Fitting a nanobody to a putative acyl carrier protein

The surface we are looking at is a mostly helical patch on a putative acyl carrier protein from Mycobacteriales. It mixes hydrophobic side chains with a histidine, small polar groups and some charges, and a nanobody covers it, mainly with its three CDR loops.

Here is the target: METLSPQFDARIRSVLDKLGKMPVAASDIDSASDLYDSGLTSHSSVNVMIGLEDEFDIEFPDSMLQKSTFASIDAISAAVSQLAG

And here is the starting nanobody: QLQLQESGPGLVKPSETLSLTCTVSGGSSRYRRVFWGWIRQPPGKGLEWIGDILGELFTFYNPSLENRVTISVDTSKNQFSLKLSSVTAADTAVYYCARLVLTVSGELQFDVRGQGTLVTVSS

A model of the two together, with the target as the first chain:
Amino acid sequence: METLSPQFDARIRSVLDKLGKMPVAASDIDSASDLYDSGLTSHSSVNVMIGLEDEFDIEFPDSMLQKSTFASIDAISAAVSQLAG
Amino acid sequence: QLQLQESGPGLVKPSETLSLTCTVSGGSSRYRRVFWGWIRQPPGKGLEWIGDILGELFTFYNPSLENRVTISVDTSKNQFSLKLSSVTAADTAVYYCARLVLTVSGELQFDVRGQGTLVTVSS
């Protein structure tokens, strides 16, 4: 399992803790684990998406507005890395 | 100014697919917390959320219905639709299309609702 940046990982986890409404801390979630199985609620994933756009100063394209884009910390990191840079 | 209008057959046979379309007219929203969805009210019962969609691909379904429900969008016609497969008499209800708004606290609120259309499942 490979993260693209420790800085991205920590920032992604911070957004998840703030907006994901999960019953566990993001620090306790493996980066490859399915976030919906870890308690990310369906509509809370949209608030996470918006929080990620603000955190990383990016805009997710329509093609990424789908459940799979936000399914794991690794998936989010890949999407953010592609858009940021 | 924003108006939602349901359309589709009012009578559906058991085991067939219920299909409704909502036509959106009037204003538009730039907020990414705006969802287009379907709710229903069976006779003598409360409102039941069926599902909604953000954009064209980000669908959210009531878990009790998710294996039978599909919501889709046709942006060229300003329409979104509901398909509910394998219907029974329990699916008889007034069906409403709606615009829903997700609050920053994570609550989903009805913003605008259509007038509703009765769909009866009967032989």
């Amino acid at each position: 399992m490979e993260t693209l940046s420790p800085q991205f990982d920590a920032r992604i986890r911070s957004v998840l803790d703030k907006l994901g409404k999960m019953p566990v801390a993001a620090s306790d979630i493996d980066s490859a684990s399915d976030l919906y199985d870890s308690g990310l609620t369906s509509h809370s994933s949209v608030n996470v998406m918006i929080g990620l756009e603000d955190e990383f100063d990016i805009e997710f394209p329509d093609s990424m507005l789908q459940k799979s884009t936000f399914a794991s910390i690794d998936a989010i990191s890949a999407a953010v890395s592609q858009l940021a840079g | 100014q924003l108006q939602l209008q349901e359309s589709g057959p009012g009578l559906v046979k058991p085991s067939e697919t219920l299909s409704l379309t909502c036509t959106v007219s009037g204003g538009s929203s730039r907020y990414r917390r705006v969802f287009w969805g379907w709710i229903r009210q069976p006779p003598g019962k409360g409102l039941e959320w069926i599902g909604d969609i953000l954009g064209e691909l980000f669908t959210f379904y009531n878990p009790s219905l998710e294996n039978r429900v599909t919501i889709s969008v046709d942006t060229s016609k300003n329409q979104f639709s509901l398909k509910l497969s394998s219907v029974t008499a329990a699916d008889t209800a007034v069906y409403y299309c709606a615009r829903l708004v997700l609050t920053v606290s994570g609550e989903l609120q009805f913003d605008v609702r259509g007038q509703g259309t009765l769909v009866t499942v009967s032989s």

Every structure and outcome we discuss is a computed prediction about the interface, and none is measured. Residues are numbered sequentially along each chain, without an antibody numbering scheme.

At the start, binder residues F35, W49, D52, F60, L102 and L108 surround target H43, while binder F35, L54, F58, F60 and L102 meet target V46. Binder R32 forms a salt bridge with target E53. Each candidate makes replacements in the template, the best nanobody so far, and is compared with it.

1. We begin in CDR2, with F to L at position 58. The phenylalanine rests against target V46, L65, Q66, K67 and F70, and its backbone hydrogen-bonds to that of L65. The prediction flags a possible affinity loss, so the template stays. No reliable pose emerges, and we can only suppose that leucine fills this space less well.

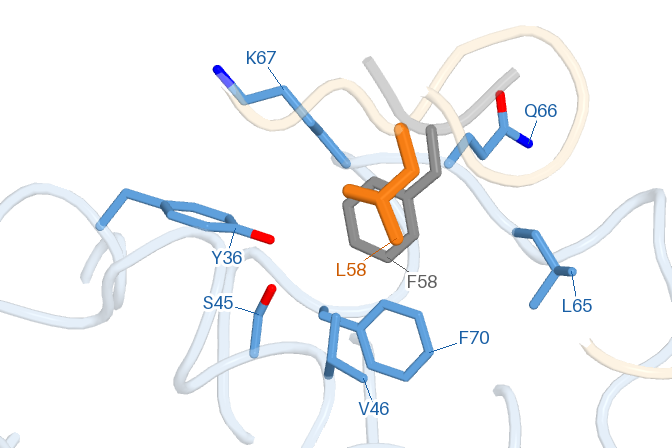
F to L at position 58 is shown near target V46, L65 and F70, with the old side chain gray, the new one orange and target residues blue. In every panel, a dashed line is a polar contact in that particular model; only those that persist from model to model count as bonds in the text.

2. Next comes L to F at position 54, where the CDR2 leucine touches target V46. Under this replacement, predicted binding is worse, and we keep the template. The ring reaches target V46 and M49, but binder L57 leaves target Q66, and binder F58 loses its backbone bond to target L65. In this setting, the added bulk seems to unsettle the loop.

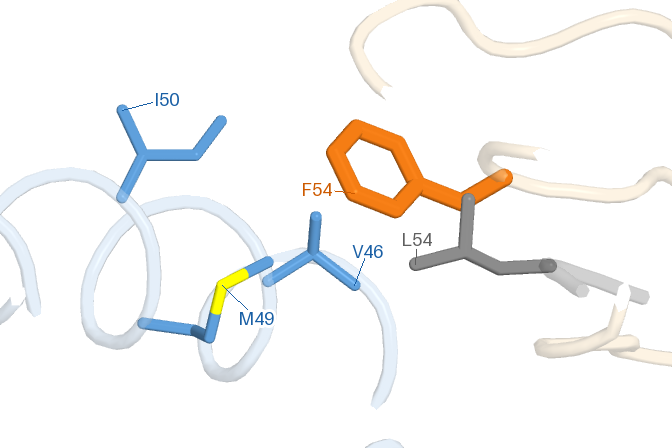
L to F at position 54 appears beside target V46, M49 and I50.

3. Now consider F to S at position 58, removing the ring that spans target V46, L65 to K67, and F70. Note that this greatly weakens predicted affinity, so it is dropped. The binder cannot be placed with confidence, but a small polar side chain would plausibly leave that hydrophobic surface uncovered.

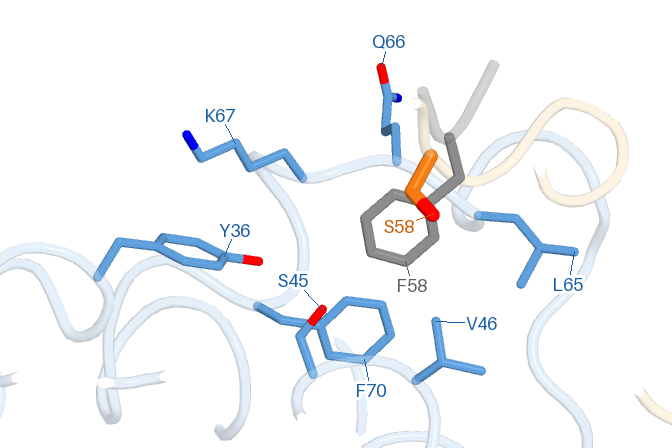
F to S at position 58 is laid onto the template's pose, near target V46, L65 and F70.

4. This candidate pairs F to L at position 58 with V to Y at position 104. The phenylalanine occupies the site between target V46 and F70, while the CDR3 valine has no lasting contact. With both applied, binding is expected to be reduced, and neither is kept. Leucine touches target L65, Q66 and K67 but misses V46 and F70, and the tyrosine finds no steady partner. Leucine's shorter reach is the likely cost.

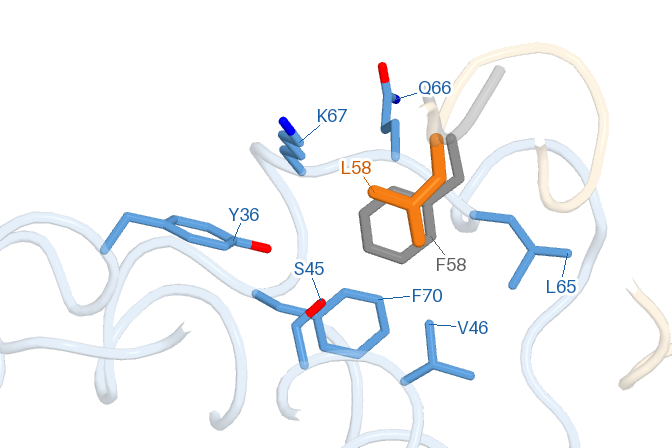
F to L at position 58 is drawn with target V46, L65, Q66, K67 and F70.

5. We try F to W at position 58, again exchanging the ring that meets target V46, L65, Q66, K67 and F70. The prediction flags a possible affinity gain, and this becomes the template. Tryptophan keeps those neighbours and adds target S45 and M49, so its larger ring system probably fills the site more completely.

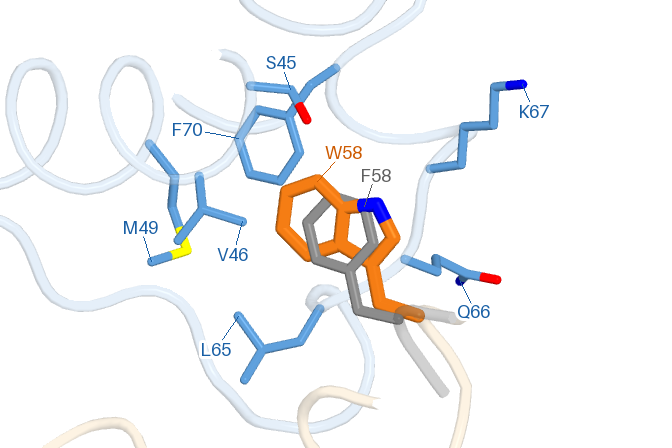
F to W at position 58 sits among target S45, V46, M49, L65 and F70.

6. Further along CDR2 is F to V at position 60, where the ring lies against target S42, H43 and V46. Under this replacement, modelled binding is far worse, and the template stands. Valine still touches S42 and H43 but falls short of V46. It apparently gives up packing and offers nothing in exchange.

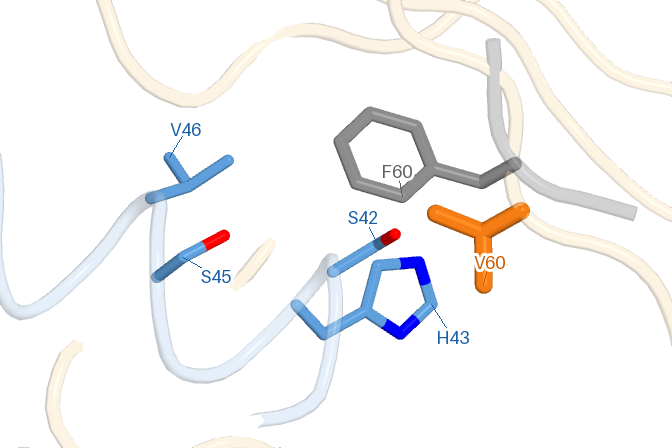
F to V at position 60 is shown with target S42, H43 and V46.

7. What about F to Y at position 60, adding a hydroxyl to the ring that contacts target S42, H43 and V46? Note that predicted affinity drops sharply, so we set it aside. Tyrosine retains only H43. There may be no room for the hydroxyl, which would push the ring out of place.

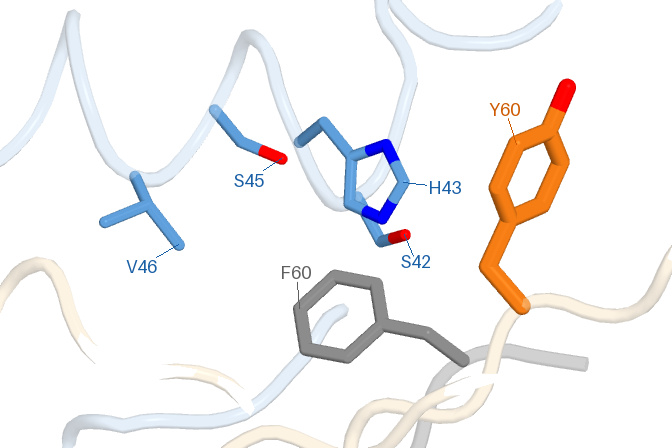
F to Y at position 60 is shown with target S42, H43 and V46.

8. Here we combine L to N at position 57 with W to H at position 58. The leucine touches target Q66, and the tryptophan covers the site around target V46, M49 and F70. With these applied, binding is expected to be greatly reduced, and both are discarded. There is no trustworthy pose to inspect. Making these CDR2 neighbours more polar probably sacrifices hydrophobic packing, though we cannot separate their effects.

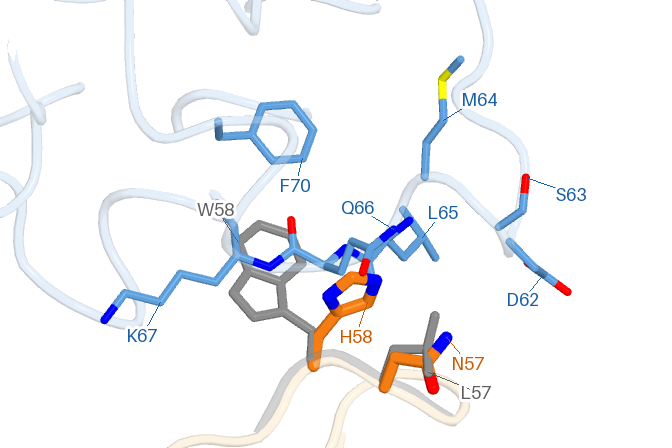
L to N at position 57 and W to H at position 58 are laid onto the template's pose, near target L65, Q66, K67 and F70.

9. Take F to Q at position 35, in CDR1, together with W to Q at position 58. The phenylalanine meets target H43 and V46, and the tryptophan also leans on V46 and the site beside it. The prediction flags a possible large affinity loss, leaving the template unchanged. The pose is uncertain, but flexible amides are presumably poor substitutes for these aromatic faces.

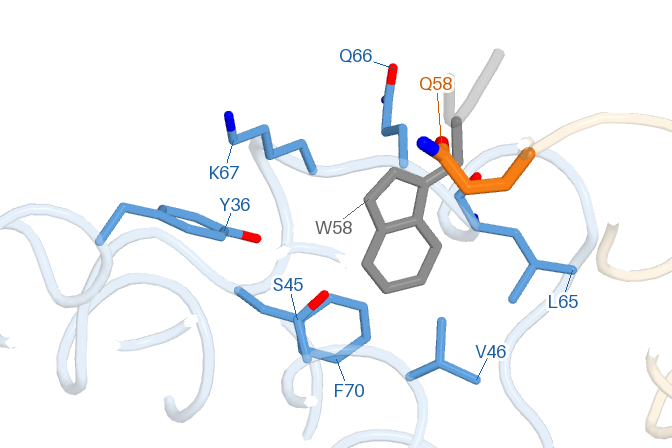
W to Q at position 58 appears near target V46, L65 and F70.

10. Now we make F to V at position 35 alone, replacing the ring against target H43 and V46. Under this replacement, computed binding is worse, so phenylalanine stays. Valine makes no consistent contact, and a salt bridge that the template has between binder R32 and target E59 disappears. Hydrophobic character without reach seems insufficient here.

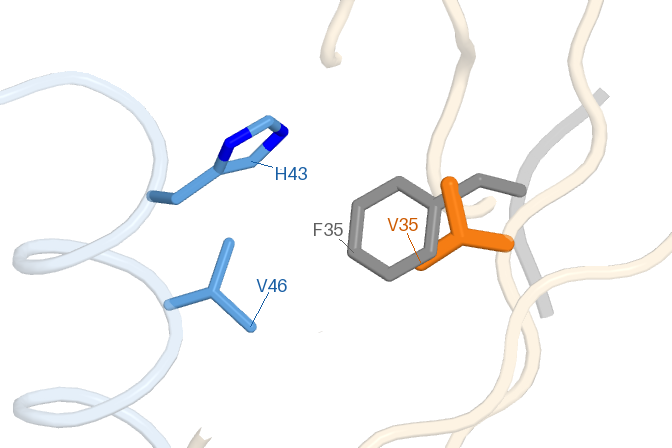
F to V at position 35 is drawn beside target H43 and V46.

11. Also in CDR1 is R to N at position 33. In this template, the arginine lies along target M49 and forms a salt bridge with E53. Note that predicted affinity is left about as it is, and we retain arginine. Asparagine only grazes target I50, and binder R32 trades its bridge to target E59 for contact with L65. Meanwhile, the backbones of binder T103 and V104 gain hydrogen bonds to target N47, which may offset the losses.

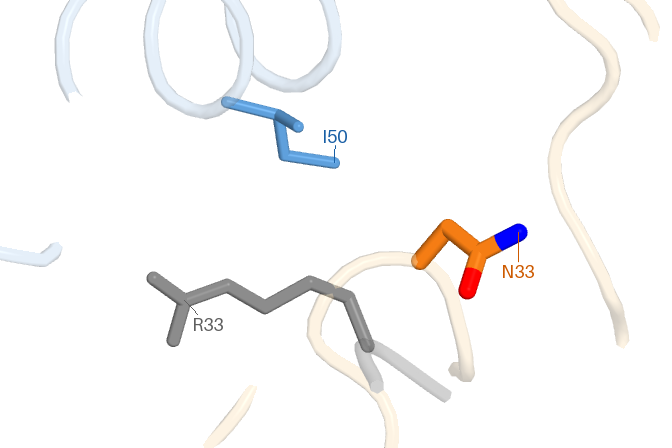
R to N at position 33 is shown near target I50, with the old binder laid onto the new pose.

12. We return to L to F at position 54, whose leucine touches target V46, now with tryptophan at binder position 58. With this applied, binding is expected to be enhanced, and we have a new template. The ring contacts target V46 and M49, and the binder T103 and V104 backbones bond to target N47, although binder R32 loses target E59. Only position 58 distinguishes this from candidate 2, so tryptophan seems to let the loop accommodate the extra ring.

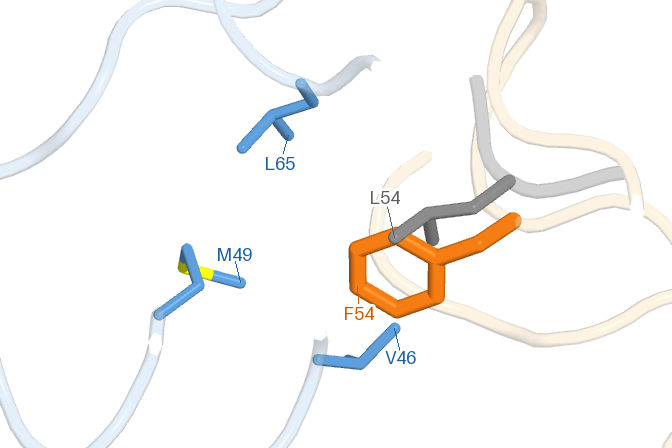
L to F at position 54 appears with target V46, M49 and L65.

13. Next is T to P at position 59, a CDR2 residue with no stable target contact. The prediction flags this as possibly neutral for affinity, and threonine remains. Proline makes no stable contact either, and the loop apparently tolerates its rigidity.

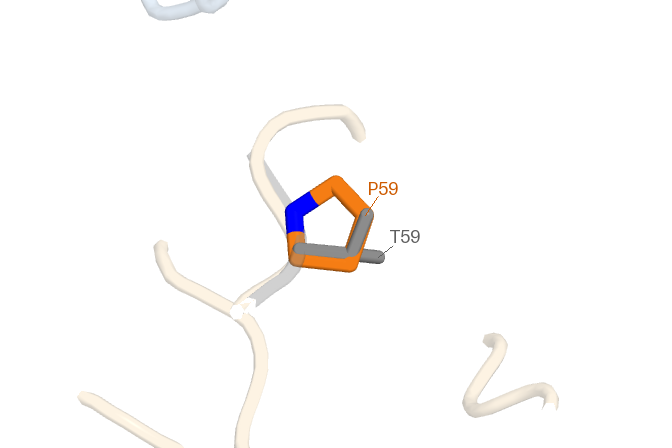
T to P at position 59 is shown with no target residue close enough to draw.

14. This candidate joins R to Y at position 33 with L to F at position 108. The arginine pairs with target E53, touches L65 and hydrogen-bonds to the backbone of the target's F60, while the CDR3 leucine touches target H43. Under these replacements, predicted binding is worse, and neither goes forward. Tyrosine contacts target I50 and hydrogen-bonds to E53, and phenylalanine keeps H43. But binder R32 loses a salt bridge to target D62, and binder L102 leaves target H43 and V46. Either the lost charge or crowding near H43 could be responsible.

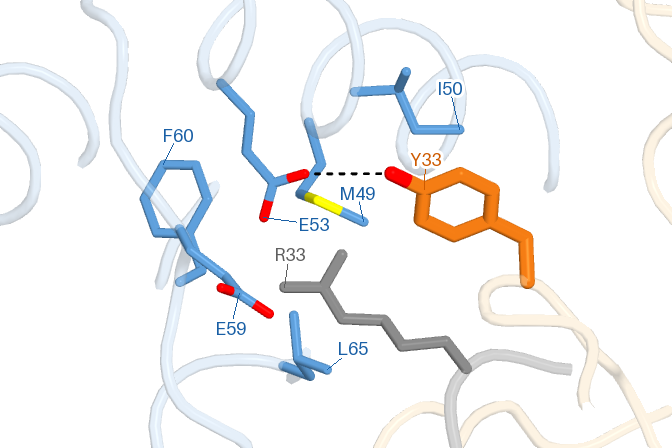
R to Y at position 33 is drawn among target I50, E53, F60 and L65.

15. We now pair F to S at position 60 with G to S at position 106. The ring rests on target S42, H43 and V46, and the CDR3 glycine just brushes H43 and N47. With both applied, modelled binding is enhanced, and this becomes the template. Binder S60 hydrogen-bonds to target S42 and touches H43, while binder S106 touches target S44 and hydrogen-bonds to N47. Binder W58 gains a hydrogen bond to target S45, and the binder T59 backbone gains one to target S42. Binder R32 regains target E59, though binder F35 leaves target H43. The polar network plausibly repays the lost packing, but we cannot credit either serine alone.

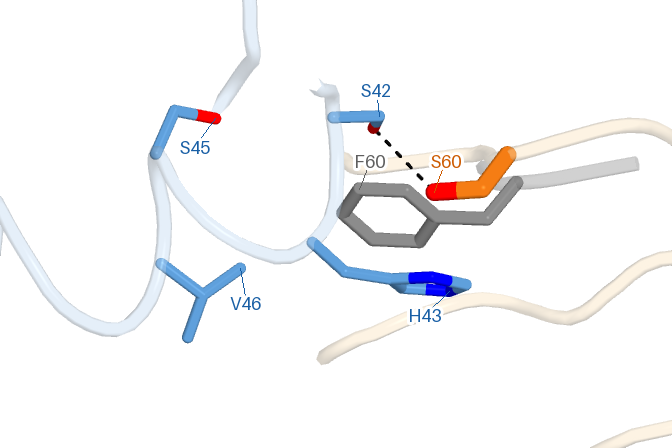
F to S at position 60 is shown with target S42, H43, S45 and V46.

16. Consider S to N at position 60 with L to H at position 108. Both old residues touch target H43, and the serine bonds to S42. The prediction flags a possible large loss of affinity, so the template holds. Asparagine still bonds to S42 but leaves H43, which the new histidine hardly reaches. Binder F35 regains packing against target H43 as binder D52 loses it, and the links from binder W58 to target S45 and binder R32 to target E59 break. Together, the replacements probably disturb the fit around H43.

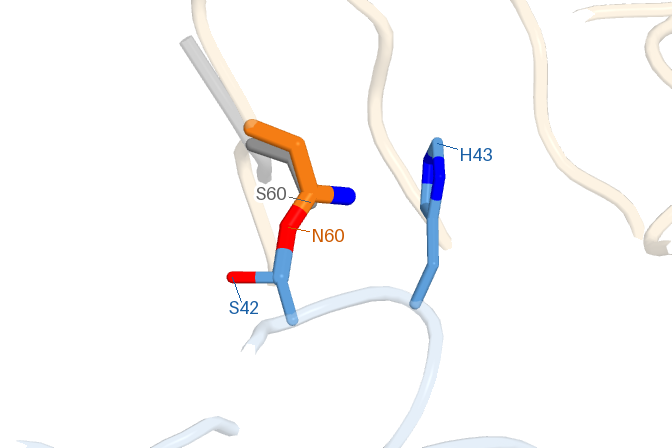
S to N at position 60 appears beside target S42 and H43.

17. We try W to I at position 58. The tryptophan now hydrogen-bonds to target S42 and S45 as well as filling its broad site. Under this replacement, computed binding is worse, and tryptophan stays. Isoleucine touches target S42, V46, L65 and Q66, but misses S45, M49, K67 and F70 and makes neither bond. Binder S60, L102 and S106 also lose contacts, suggesting that the large ring helps seat the wider interface.

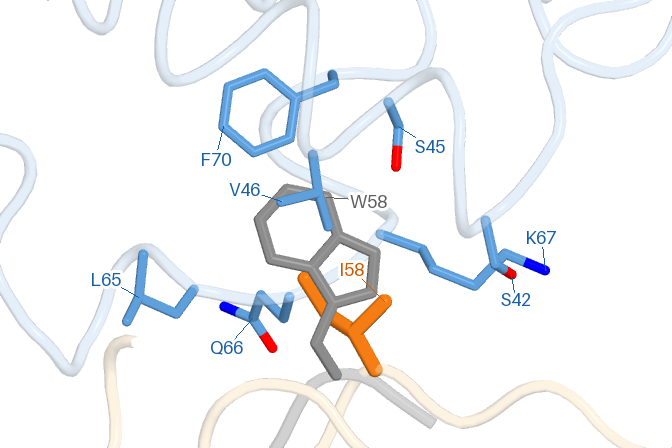
W to I at position 58 sits among target S42, S45, V46, L65 and F70.

18. Back in CDR1, we make R to K at position 32, where arginine forms salt bridges with target E59 and D62. Note that predicted affinity stays about the same, as does our choice of template. Lysine keeps the packing and salt bridge with D62 only, which suggests that the bridge to E59 is dispensable.

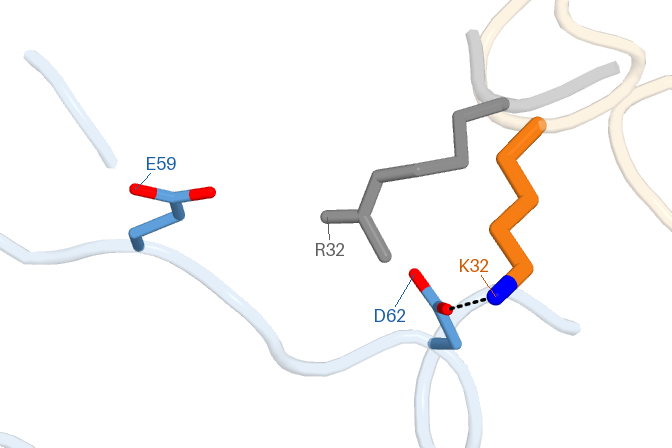
R to K at position 32 is drawn with target E59 and D62.

19. Here D to Y at position 52 accompanies W to S at position 58. The CDR2 aspartate touches and hydrogen-bonds to target H43, and the tryptophan stretches from target S42 to F70. With these applied, binding is expected to be greatly reduced, and neither is adopted. Tyrosine touches H43 without the bond, and serine engages only S42. The binder shifts, its R33 losing target E53 and F60 while its R32 swaps target D62 for E53. Losing the tryptophan's packing is a likely cause, though the tyrosine may contribute.

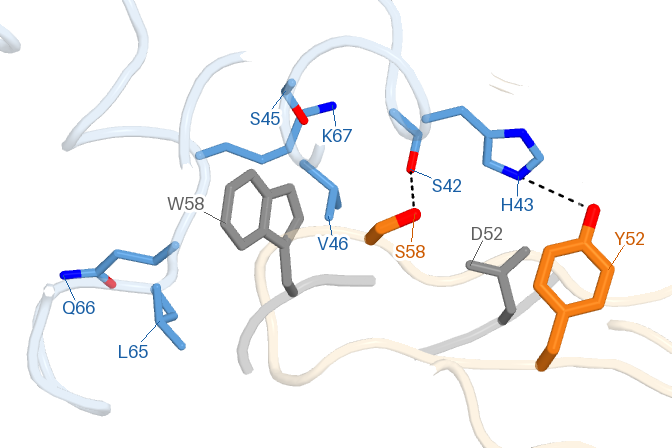
D to Y at position 52 and W to S at position 58 are shown near target S42, H43, V46 and L65.

The best design overall is candidate 15: QLQLQESGPGLVKPSETLSLTCTVSGGSSRYRRVFWGWIRQPPGKGLEWIGDIFGELWTSYNPSLENRVTISVDTSKNQFSLKLSSVTAADTAVYYCARLVLTVSSELQFDVRGQGTLVTVSS

It carries L to F at position 54, F to W at position 58, F to S at position 60 and G to S at position 106. Its predicted binding is far better than that of the starting nanobody, with moderate confidence in the modelled interface.

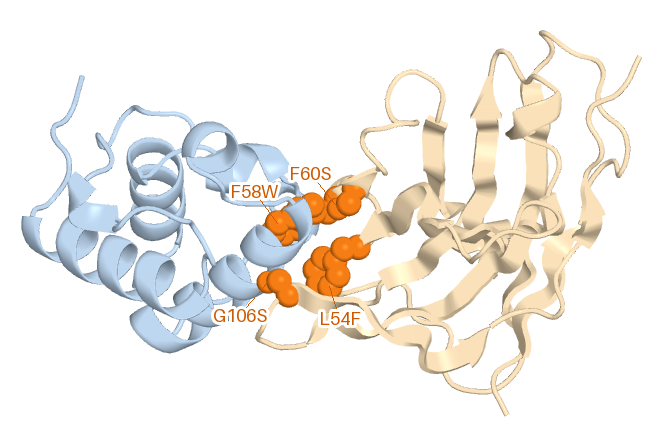
The whole final complex shows the target in pale blue and the binder in pale orange, with side chains that differ from the start as orange spheres.

So what does this target want from a binder? Above all, the predictions favor a large aromatic residue at binder position 58, where tryptophan covers target V46, M49, L65 and F70. They favor phenylalanine at 54 once that tryptophan is present, and phenylalanine at 35 to reach target V46. Along the polar stretch of target S42, S44 and N47, they favor serines at binder positions 60 and 106, taken together.

Around target H43, the predictions support keeping binder D52 and L108, although neither is tested alone. Binder arginines at 32 and 33 suit the target's acidic edge, but lysine at 32 or asparagine at 33 does about as well. What the predictions tell us to avoid is a smaller side chain at 58, valine at 35, and valine or tyrosine at 60, all of which appear to give up packing without enough in return.